User: The target is a bacterial VWFA domain-containing protein.

Target sequence: MRYKSVLLVSMCIITSSLTFNACKDGNANGTKTEASLLGKKFITAQNLNISILLDLSDRIDPKRNPSPSMEFYRRDLGYIESISNAFEGHLRSKPIIKINDQIQVYFEPEPLNAEINSLAKKLRLSFSKNNLTKESIKKMSTQFTSISEQIYKLAINDKKYLGADIWGFFKNKVKDYCIKPDHRNILFILTDGYMFHEDSKFMEGNRSSYLTSPLIKALKLQSSEYCNLIKEKGYGFVKATEGLTNLEVVILGINPAKGNPFEGDVINAFWTNWLQSMNVKGPITKPMSADLPSNLDPVIQKYINY

Starting minibinder: MTREEIEAMTEGELIDAVVLMIKERAAAEGRVLTEAEVEAKFAPYDDIFLSDDPDVKRAFRERFPN

This is the structural model for those sequences.
Amino acid sequence: MRYKSVLLVSMCIITSSLTFNACKDGNANGTKTEASLLGKKFITAQNLNISILLDLSDRIDPKRNPSPSMEFYRRDLGYIESISNAFEGHLRSKPIIKINDQIQVYFEPEPLNAEINSLAKKLRLSFSKNNLTKESIKKMSTQFTSISEQIYKLAINDKKYLGADIWGFFKNKVKDYCIKPDHRNILFILTDGYMFHEDSKFMEGNRSSYLTSPLIKALKLQSSEYCNLIKEKGYGFVKATEGLTNLEVVILGINPAKGNPFEGDVINAFWTNWLQSMNVKGPITKPMSADLPSNLDPVIQKYINY
Amino acid sequence: MTREEIEAMTEGELIDAVVLMIKERAAAEGRVLTEAEVEAKFAPYDDIFLSDDPDVKRAFRERFPN
Repeated sequence: MRYKSVLLVSMCIITSSLTFNACKDGNANGTKTEASLLGKKFITAQNLNISILLDLSDRIDPKRNPSPSMEFYRRDLGYIESISNAFEGHLRSKPIIKINDQIQVYFEPEPLNAEINSLAKKLRLSFSKNNLTKESIKKMSTQFTSISEQIYKLAINDKKYLGADIWGFFKNKVKDYCIKPDHRNILFILTDGYMFHEDSKFMEGNRSSYLTSPLIKALKLQSSEYCNLIKEKGYGFVKATEGLTNLEVVILGINPAKGNPFEGDVINAFWTNWLQSMNVKGPITKPMSADLPSNLDPVIQKYINY
Repeated sequence: MTREEIEAMTEGELIDAVVLMIKERAAAEGRVLTEAEVEAKFAPYDDIFLSDDPDVKRAFRERFPN
């Protein structure tokens, strides 16, 4: 009787702690406080494990997806440069006797192009007291940017690559690829925020493994009622996994289609609620239109190093 | 430890040897160092181990453990 009441209260607490509060204020931005940054300075000797998941879908091709300003793949390269520079700062601020830090790039699925896969292996880097020098740090940052540019130039011309499977990555790979014990684990995802891959296309009730402009329209998420509809109908992504308590996730480059003033907010709500449902702490989403890559340098530096 | 043994060490092994030397000298003074104290006493060696100059590397190996 008392234990039944406790169980029901626990279920109610879980239900009443819905992750939909991101609809109005982007709660992802509010979870990284000044106290957390102070704890990060104390944790500067902490082992850092950075993963960058690149969405190599046709969104990167300037002929198919022209931009009136900076081309989308060049924005991605700017983000990659900022992340690698922040990682360099981490290595330089850390005593050499404490170095145990990694940075790596992933795709999902891996392209069939063997040259892209060979280049990506050069972007899976591990540092320790055995290999850290001034030259190896500098080589890391310059190679990370230059090799990433080669990957994008090849990927733009890869007609066999059908799209990124980010949902499938979380289902099948994120724990093994992006989470190391005794590390601070950060996953950066460079994407426009639409999620679709034929191999991960399905619905579970009112939840989907995908998000596209046609689906947003079909769900009637084109009005100021979007927040109420998401909450009342339980719209969102299907939960791919759980227990991501040791993973931080940052989504960069969200680029809503024009014609729906609420589409950016809908994309943000889908990503934030999904990541929170899998126990990711403080998911952060950044729209492409709000930030030039260079404007993110101090934000990324402060997030990783402070 | 012999000169041949020091010359054969990897950089990581040599770093471990310096950390051990720091701890042993403190123990001879009746002291057990915290991690932060070991890091502070190691800090003067960081520039040697971060250097890419083989002359700096060789000079350190020749004078170690002294």

All structures here are predicted, and every binding outcome is computed from them rather than measured. What does the binder replacement F49L do?

Reply: This variant is predicted to bind far worse. F49, in the binder's third helix, rests against target I96, which the smaller leucine only grazes. Binder G12 also loses its backbone hydrogen bond to target N130. New contacts, from binder D46 to target I96 and binder D47 to target K134, apparently cannot compensate. The starting design remains the incumbent.

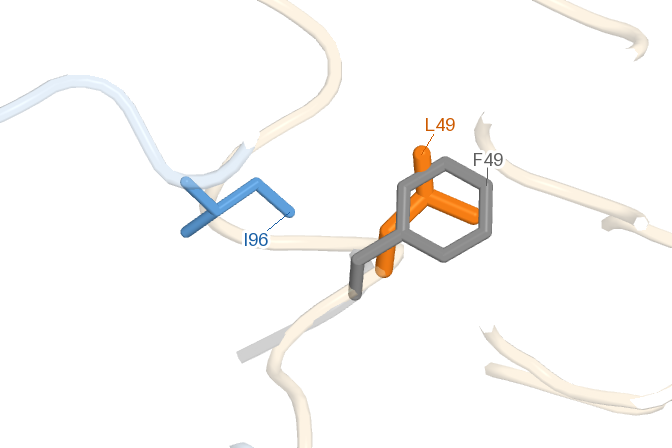
F49L near target I96, with the old binder overlaid on the new pose, the old side chain gray, the new orange and the target blue. Throughout, dashed lines are the polar contacts of just the one model drawn; the text goes by what most predictions agree on, which may be fewer bonds.

User: What about I15T with E39D?

Reply: Predicted binding is much weaker. Binder I15, in helix 2, lies against target I96 and K129, while E39, in helix 3, meets target I97 and forms a salt bridge with K98. The variant cannot be placed reliably. Less hydrophobic surface or a shorter acidic side chain could be responsible, and neither replacement is kept.

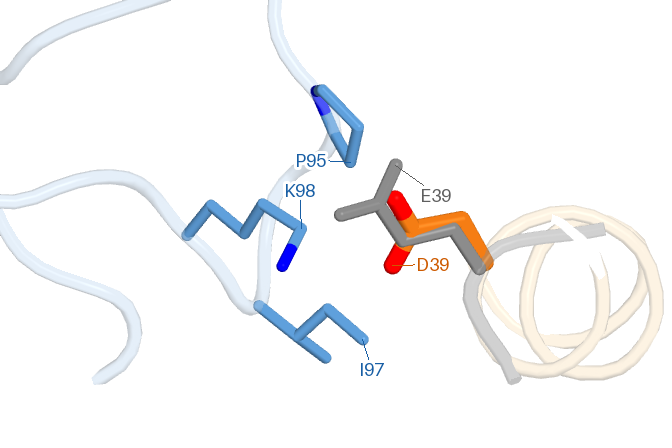
E39D beside target P95, I97 and K98.

User: How does V38A fare?

Reply: The predicted effect is negative, so valine stays. Neither residue at this helix 3 position touches the target consistently, which leaves the result unexplained by contacts.

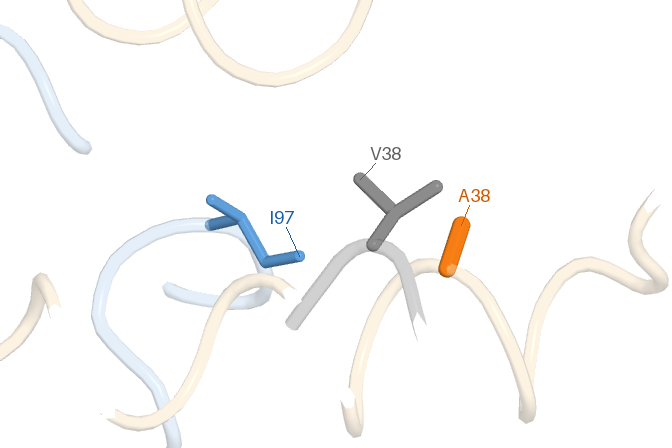
V38A with target I97.

User: And T10S together with E11L?

Reply: Predicted binding is greatly reduced. Binder T10, in a loop, only brushes target N130, and E11, in helix 2, brushes K129 and N130. The variant has no dependable bound arrangement, so it is unclear which replacement matters or why. The incumbent stands.

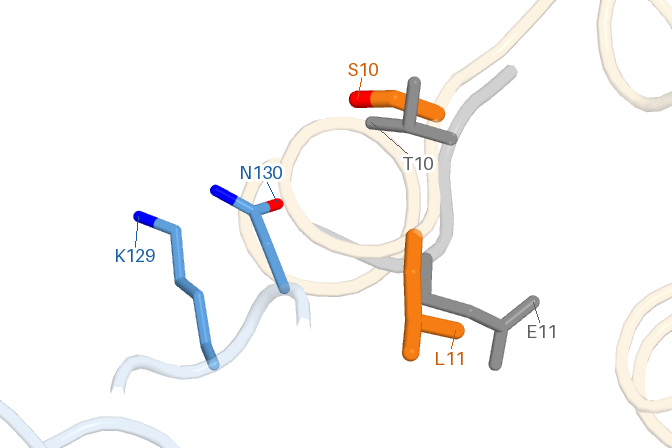
T10S and E11L near target K129 and N130, overlaid on the earlier design's pose.

User: What happens with D46E?

Reply: This variant is predicted to bind better. In helix 3, binder D46 scarcely reaches target P95 and I96. Glutamate settles against both and hydrogen bonds to the I96 backbone. Since the charge is the same, the gain probably comes from the reach of the extra methylene group. E46 joins the incumbent.

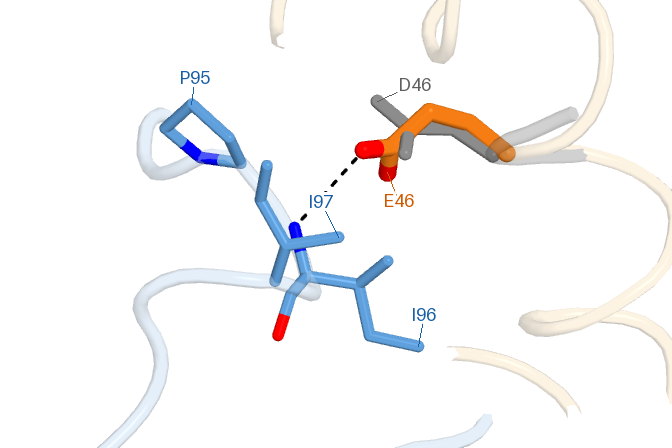
D46E beside target P95, I96 and I97.

User: What does E11Q do on that background?

Reply: Predicted binding is improved, and Q11 is carried forward. Where binder E11 only skims target K129 and N130, glutamine hydrogen bonds to the backbone of target K129 and L132. Its amide can donate hydrogen bonds to backbone carbonyls, which a charged carboxylate cannot, and that likely explains the benefit.

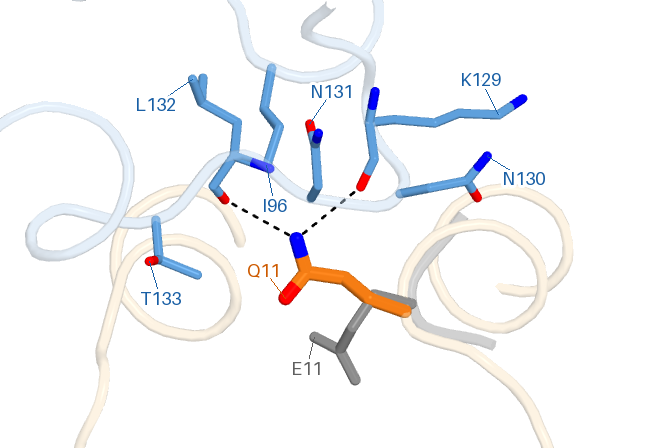
E11Q with target I96 and the stretch from K129 to T133.

User: How about E39W plus L50S?

Reply: The predicted effect is strongly negative, and the variant has no trustworthy placement. Tryptophan cannot preserve binder E39's salt bridge to target K98. Serine lacks the hydrophobic bulk that binder L50, in helix 3, lays against target L132, T133 and K134, beside its backbone hydrogen bond with K134. Either replacement might be the cause, and both are dropped.

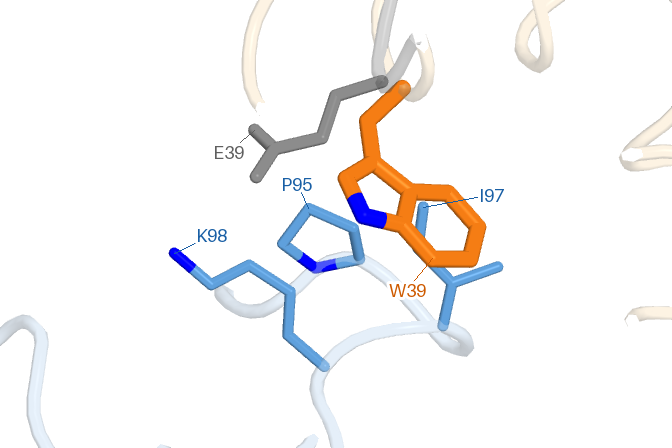
E39W near target P95, I97 and K98, overlaid on the earlier design's pose.

User: What comes of G12F with E46W?

Reply: The pair is predicted to bind far worse, leaving the incumbent in place. Binder G12, in helix 2, makes a backbone hydrogen bond to target N130, and a phenyl ring may crowd that approach. Tryptophan at 46 removes the carboxylate that engages the target's I96 backbone. Both explanations are tentative, because no reliable complex emerges and the replacements come together.

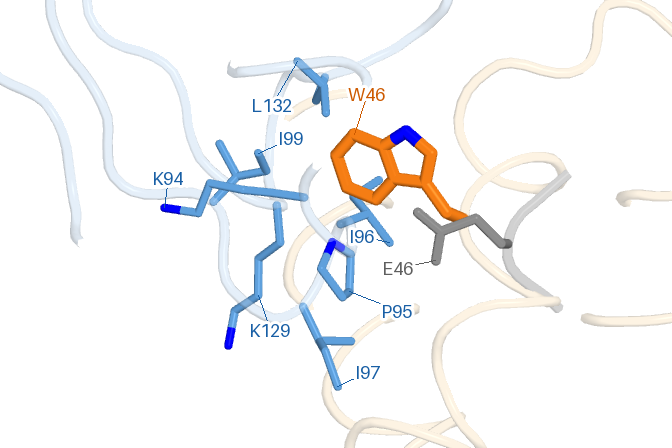
E46W near target P95, I96 and I97, overlaid on the earlier design's pose.

User: And E39D combined with D52R?

Reply: Predicted binding is much weaker, with the binder's position unresolved. In the incumbent, loop residue D52 hydrogen bonds to target T133 and the backbone of E135. Arginine might seem a good match for acidic E135, but it cannot accept hydrogen bonds as aspartate does. Shortening binder E39 could also strain its pairing with target K98, so the cause is uncertain. Neither is retained.

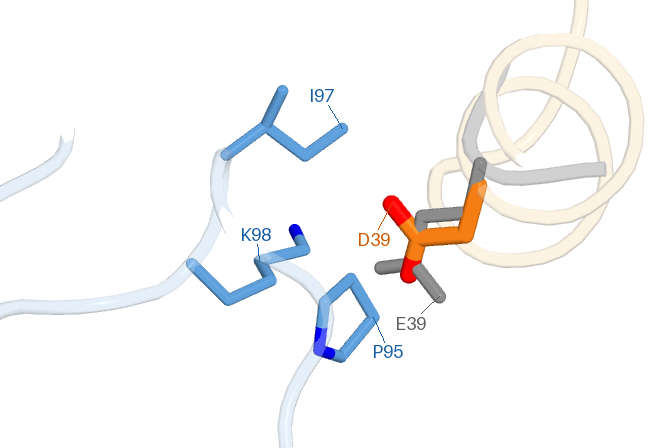
E39D with target P95, I97 and K98.

User: What is the effect of Q11S?

Reply: Predicted binding is sharply reduced, so Q11 stays. Serine gives up the hydrogen bonds to the backbone of target K129 and L132, and makes only glancing contact with K129 and N130. Binder L50 gains contact with target I96, without rescuing the variant. Polarity alone seems insufficient at position 11, as serine is probably too short.

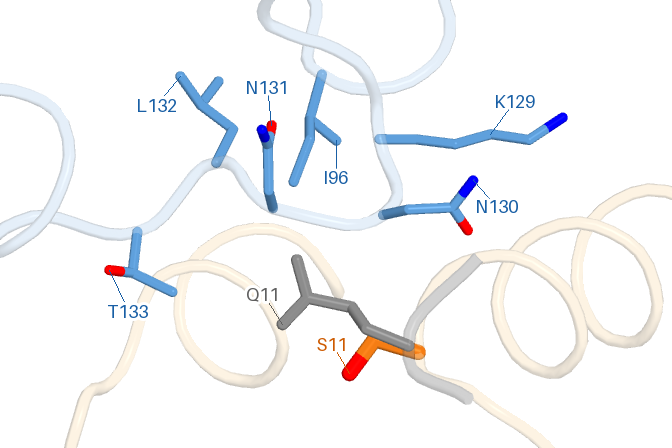
Q11S with target I96 and K129 through T133.

User: What about D52L?

Reply: This variant is predicted to bind much worse and is set aside. Leucine still touches target T133 and E135, and it removes the close approach of like charges between binder D52 and target E135. However, it forfeits the hydrogen bonds to T133 and the E135 backbone, which appear to be worth more than relief from that repulsion.

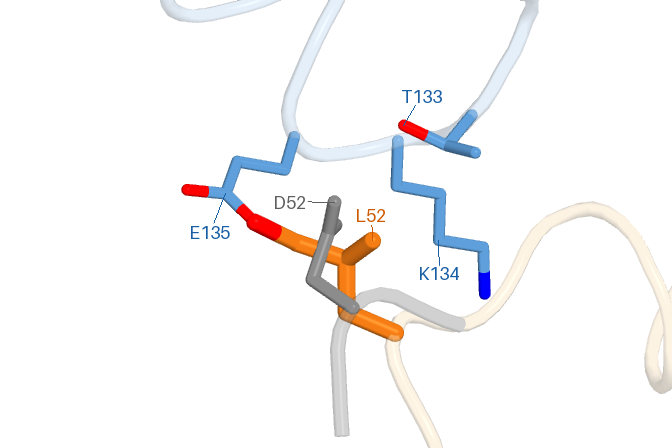
D52L beside target T133, K134 and E135.

User: How do E39V and F42W do together?

Reply: The predicted effect is positive, and both enter the incumbent. Binder position 39 trades its contact with target I97 and its salt bridge to K98 for packing against P95. A turn along helix 3, W42 covers target I96 and I97 as phenylalanine does, but with a larger ring system. A closer fit to this hydrophobic patch is plausible, though neither replacement can be credited alone. The salt bridge is evidently dispensable in this combination.

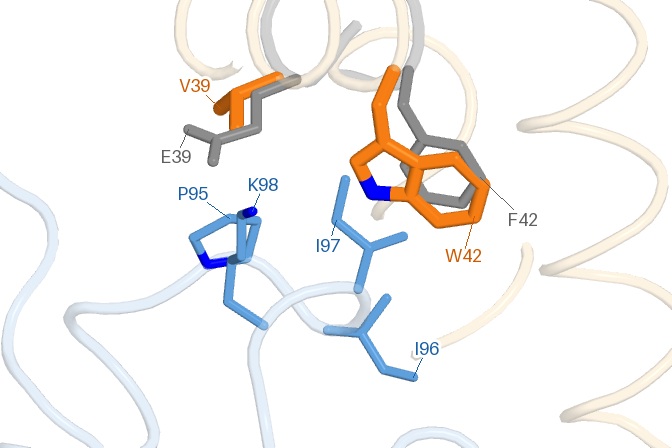
E39V and F42W with target P95, I96, I97 and K98.

User: What does V39I do?

Reply: Predicted binding is essentially unchanged, so the incumbent keeps V39. Isoleucine maintains the contact with target P95 and also reaches the target's own F42 as the binder shifts position. The added contact brings no clear advantage.

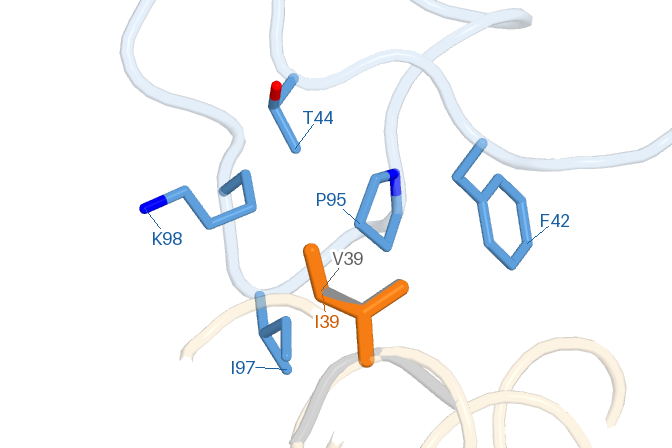
V39I near target F42, T44, P95, I97 and K98, with the old binder overlaid on the new pose.

User: And V38A in the present incumbent?

Reply: Predicted binding is far weaker, and V38 is retained. Binder V38 lightly touches target I97, whereas alanine makes no lasting contact and the binder moves on the target. So faint a contact hardly explains the loss. Since alanine also fares worse in the starting design, valine may help support the binder's own structure.

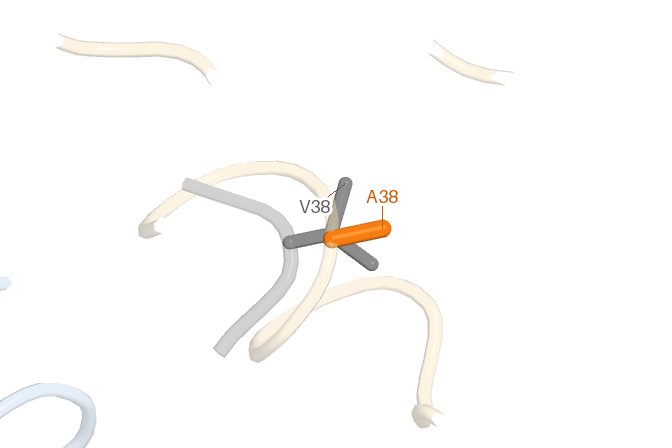
V38A, with the old binder overlaid on the new pose and no target residue near enough to draw.

User: How does E46R turn out?

Reply: It is predicted to bind far worse, so E46 remains. Glutamate fits against target P95 and I96 and hydrogen bonds to the I96 backbone, while the arginine variant finds no convincing placement. Arginine presumably cannot take over as an acceptor, and its positive charge may be unwelcome on this lysine-rich surface.

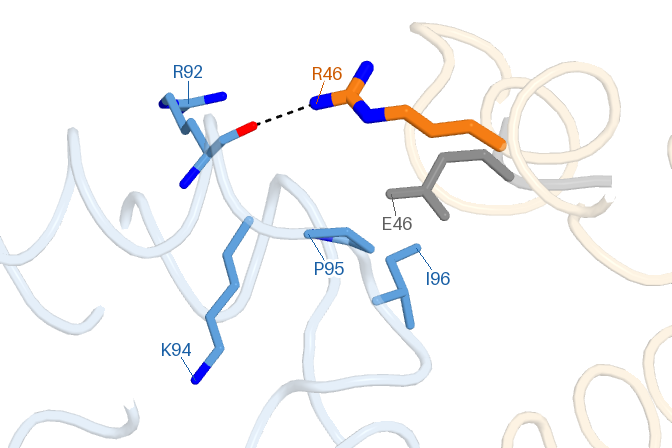
E46R near target R92, K94, P95 and I96.

User: Which design is best overall, and what does this target want from a binder?

Reply: The best carries E11Q, E39V, F42W and D46E. It is predicted to bind far better than the starting design, with a confidently modelled interface.

Final sequence: MTREEIEAMTQGELIDAVVLMIKERAAAEGRVLTEAEVVAKWAPYEDIFLSDDPDVKRAFRERFPN

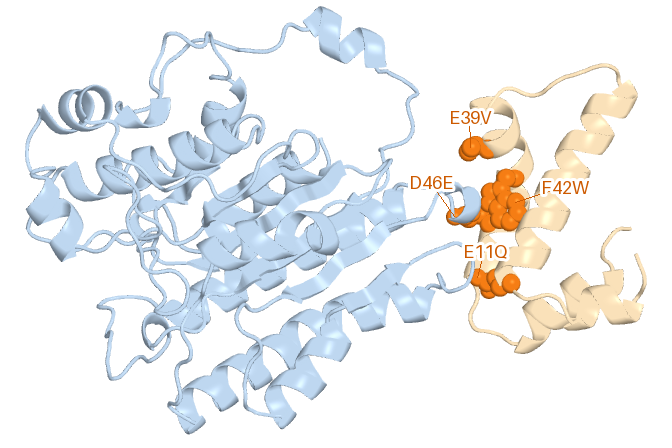
The final complex, with the target pale blue, the binder pale orange and side chains that differ from the start as orange spheres.

The predictions favor hydrophobic cover for target P95, I96 and I97, supplied by binder I15, valine or isoleucine at 39, and an aromatic residue at 42, tryptophan in the best design. Binder L50 covers target L132 to K134 and pairs with the K134 backbone.

They also favor polar side chains with the reach and chemistry to engage the target's backbone: glutamine at 11 for K129 and L132, glutamate at 46 for I96, and aspartate at 52 for E135. Binder G12 bonds to target N130, while binder D16 and E35 form salt bridges with target K129 and K98, respectively, although no variant isolates these contributions.

The predictions argue against shrinking binder Q11, V38 or F49, even though the last two contribute little direct contact in the final complex. They also disfavor exchanging the hydrogen-bonding acids for arginine at 46 or leucine at 52.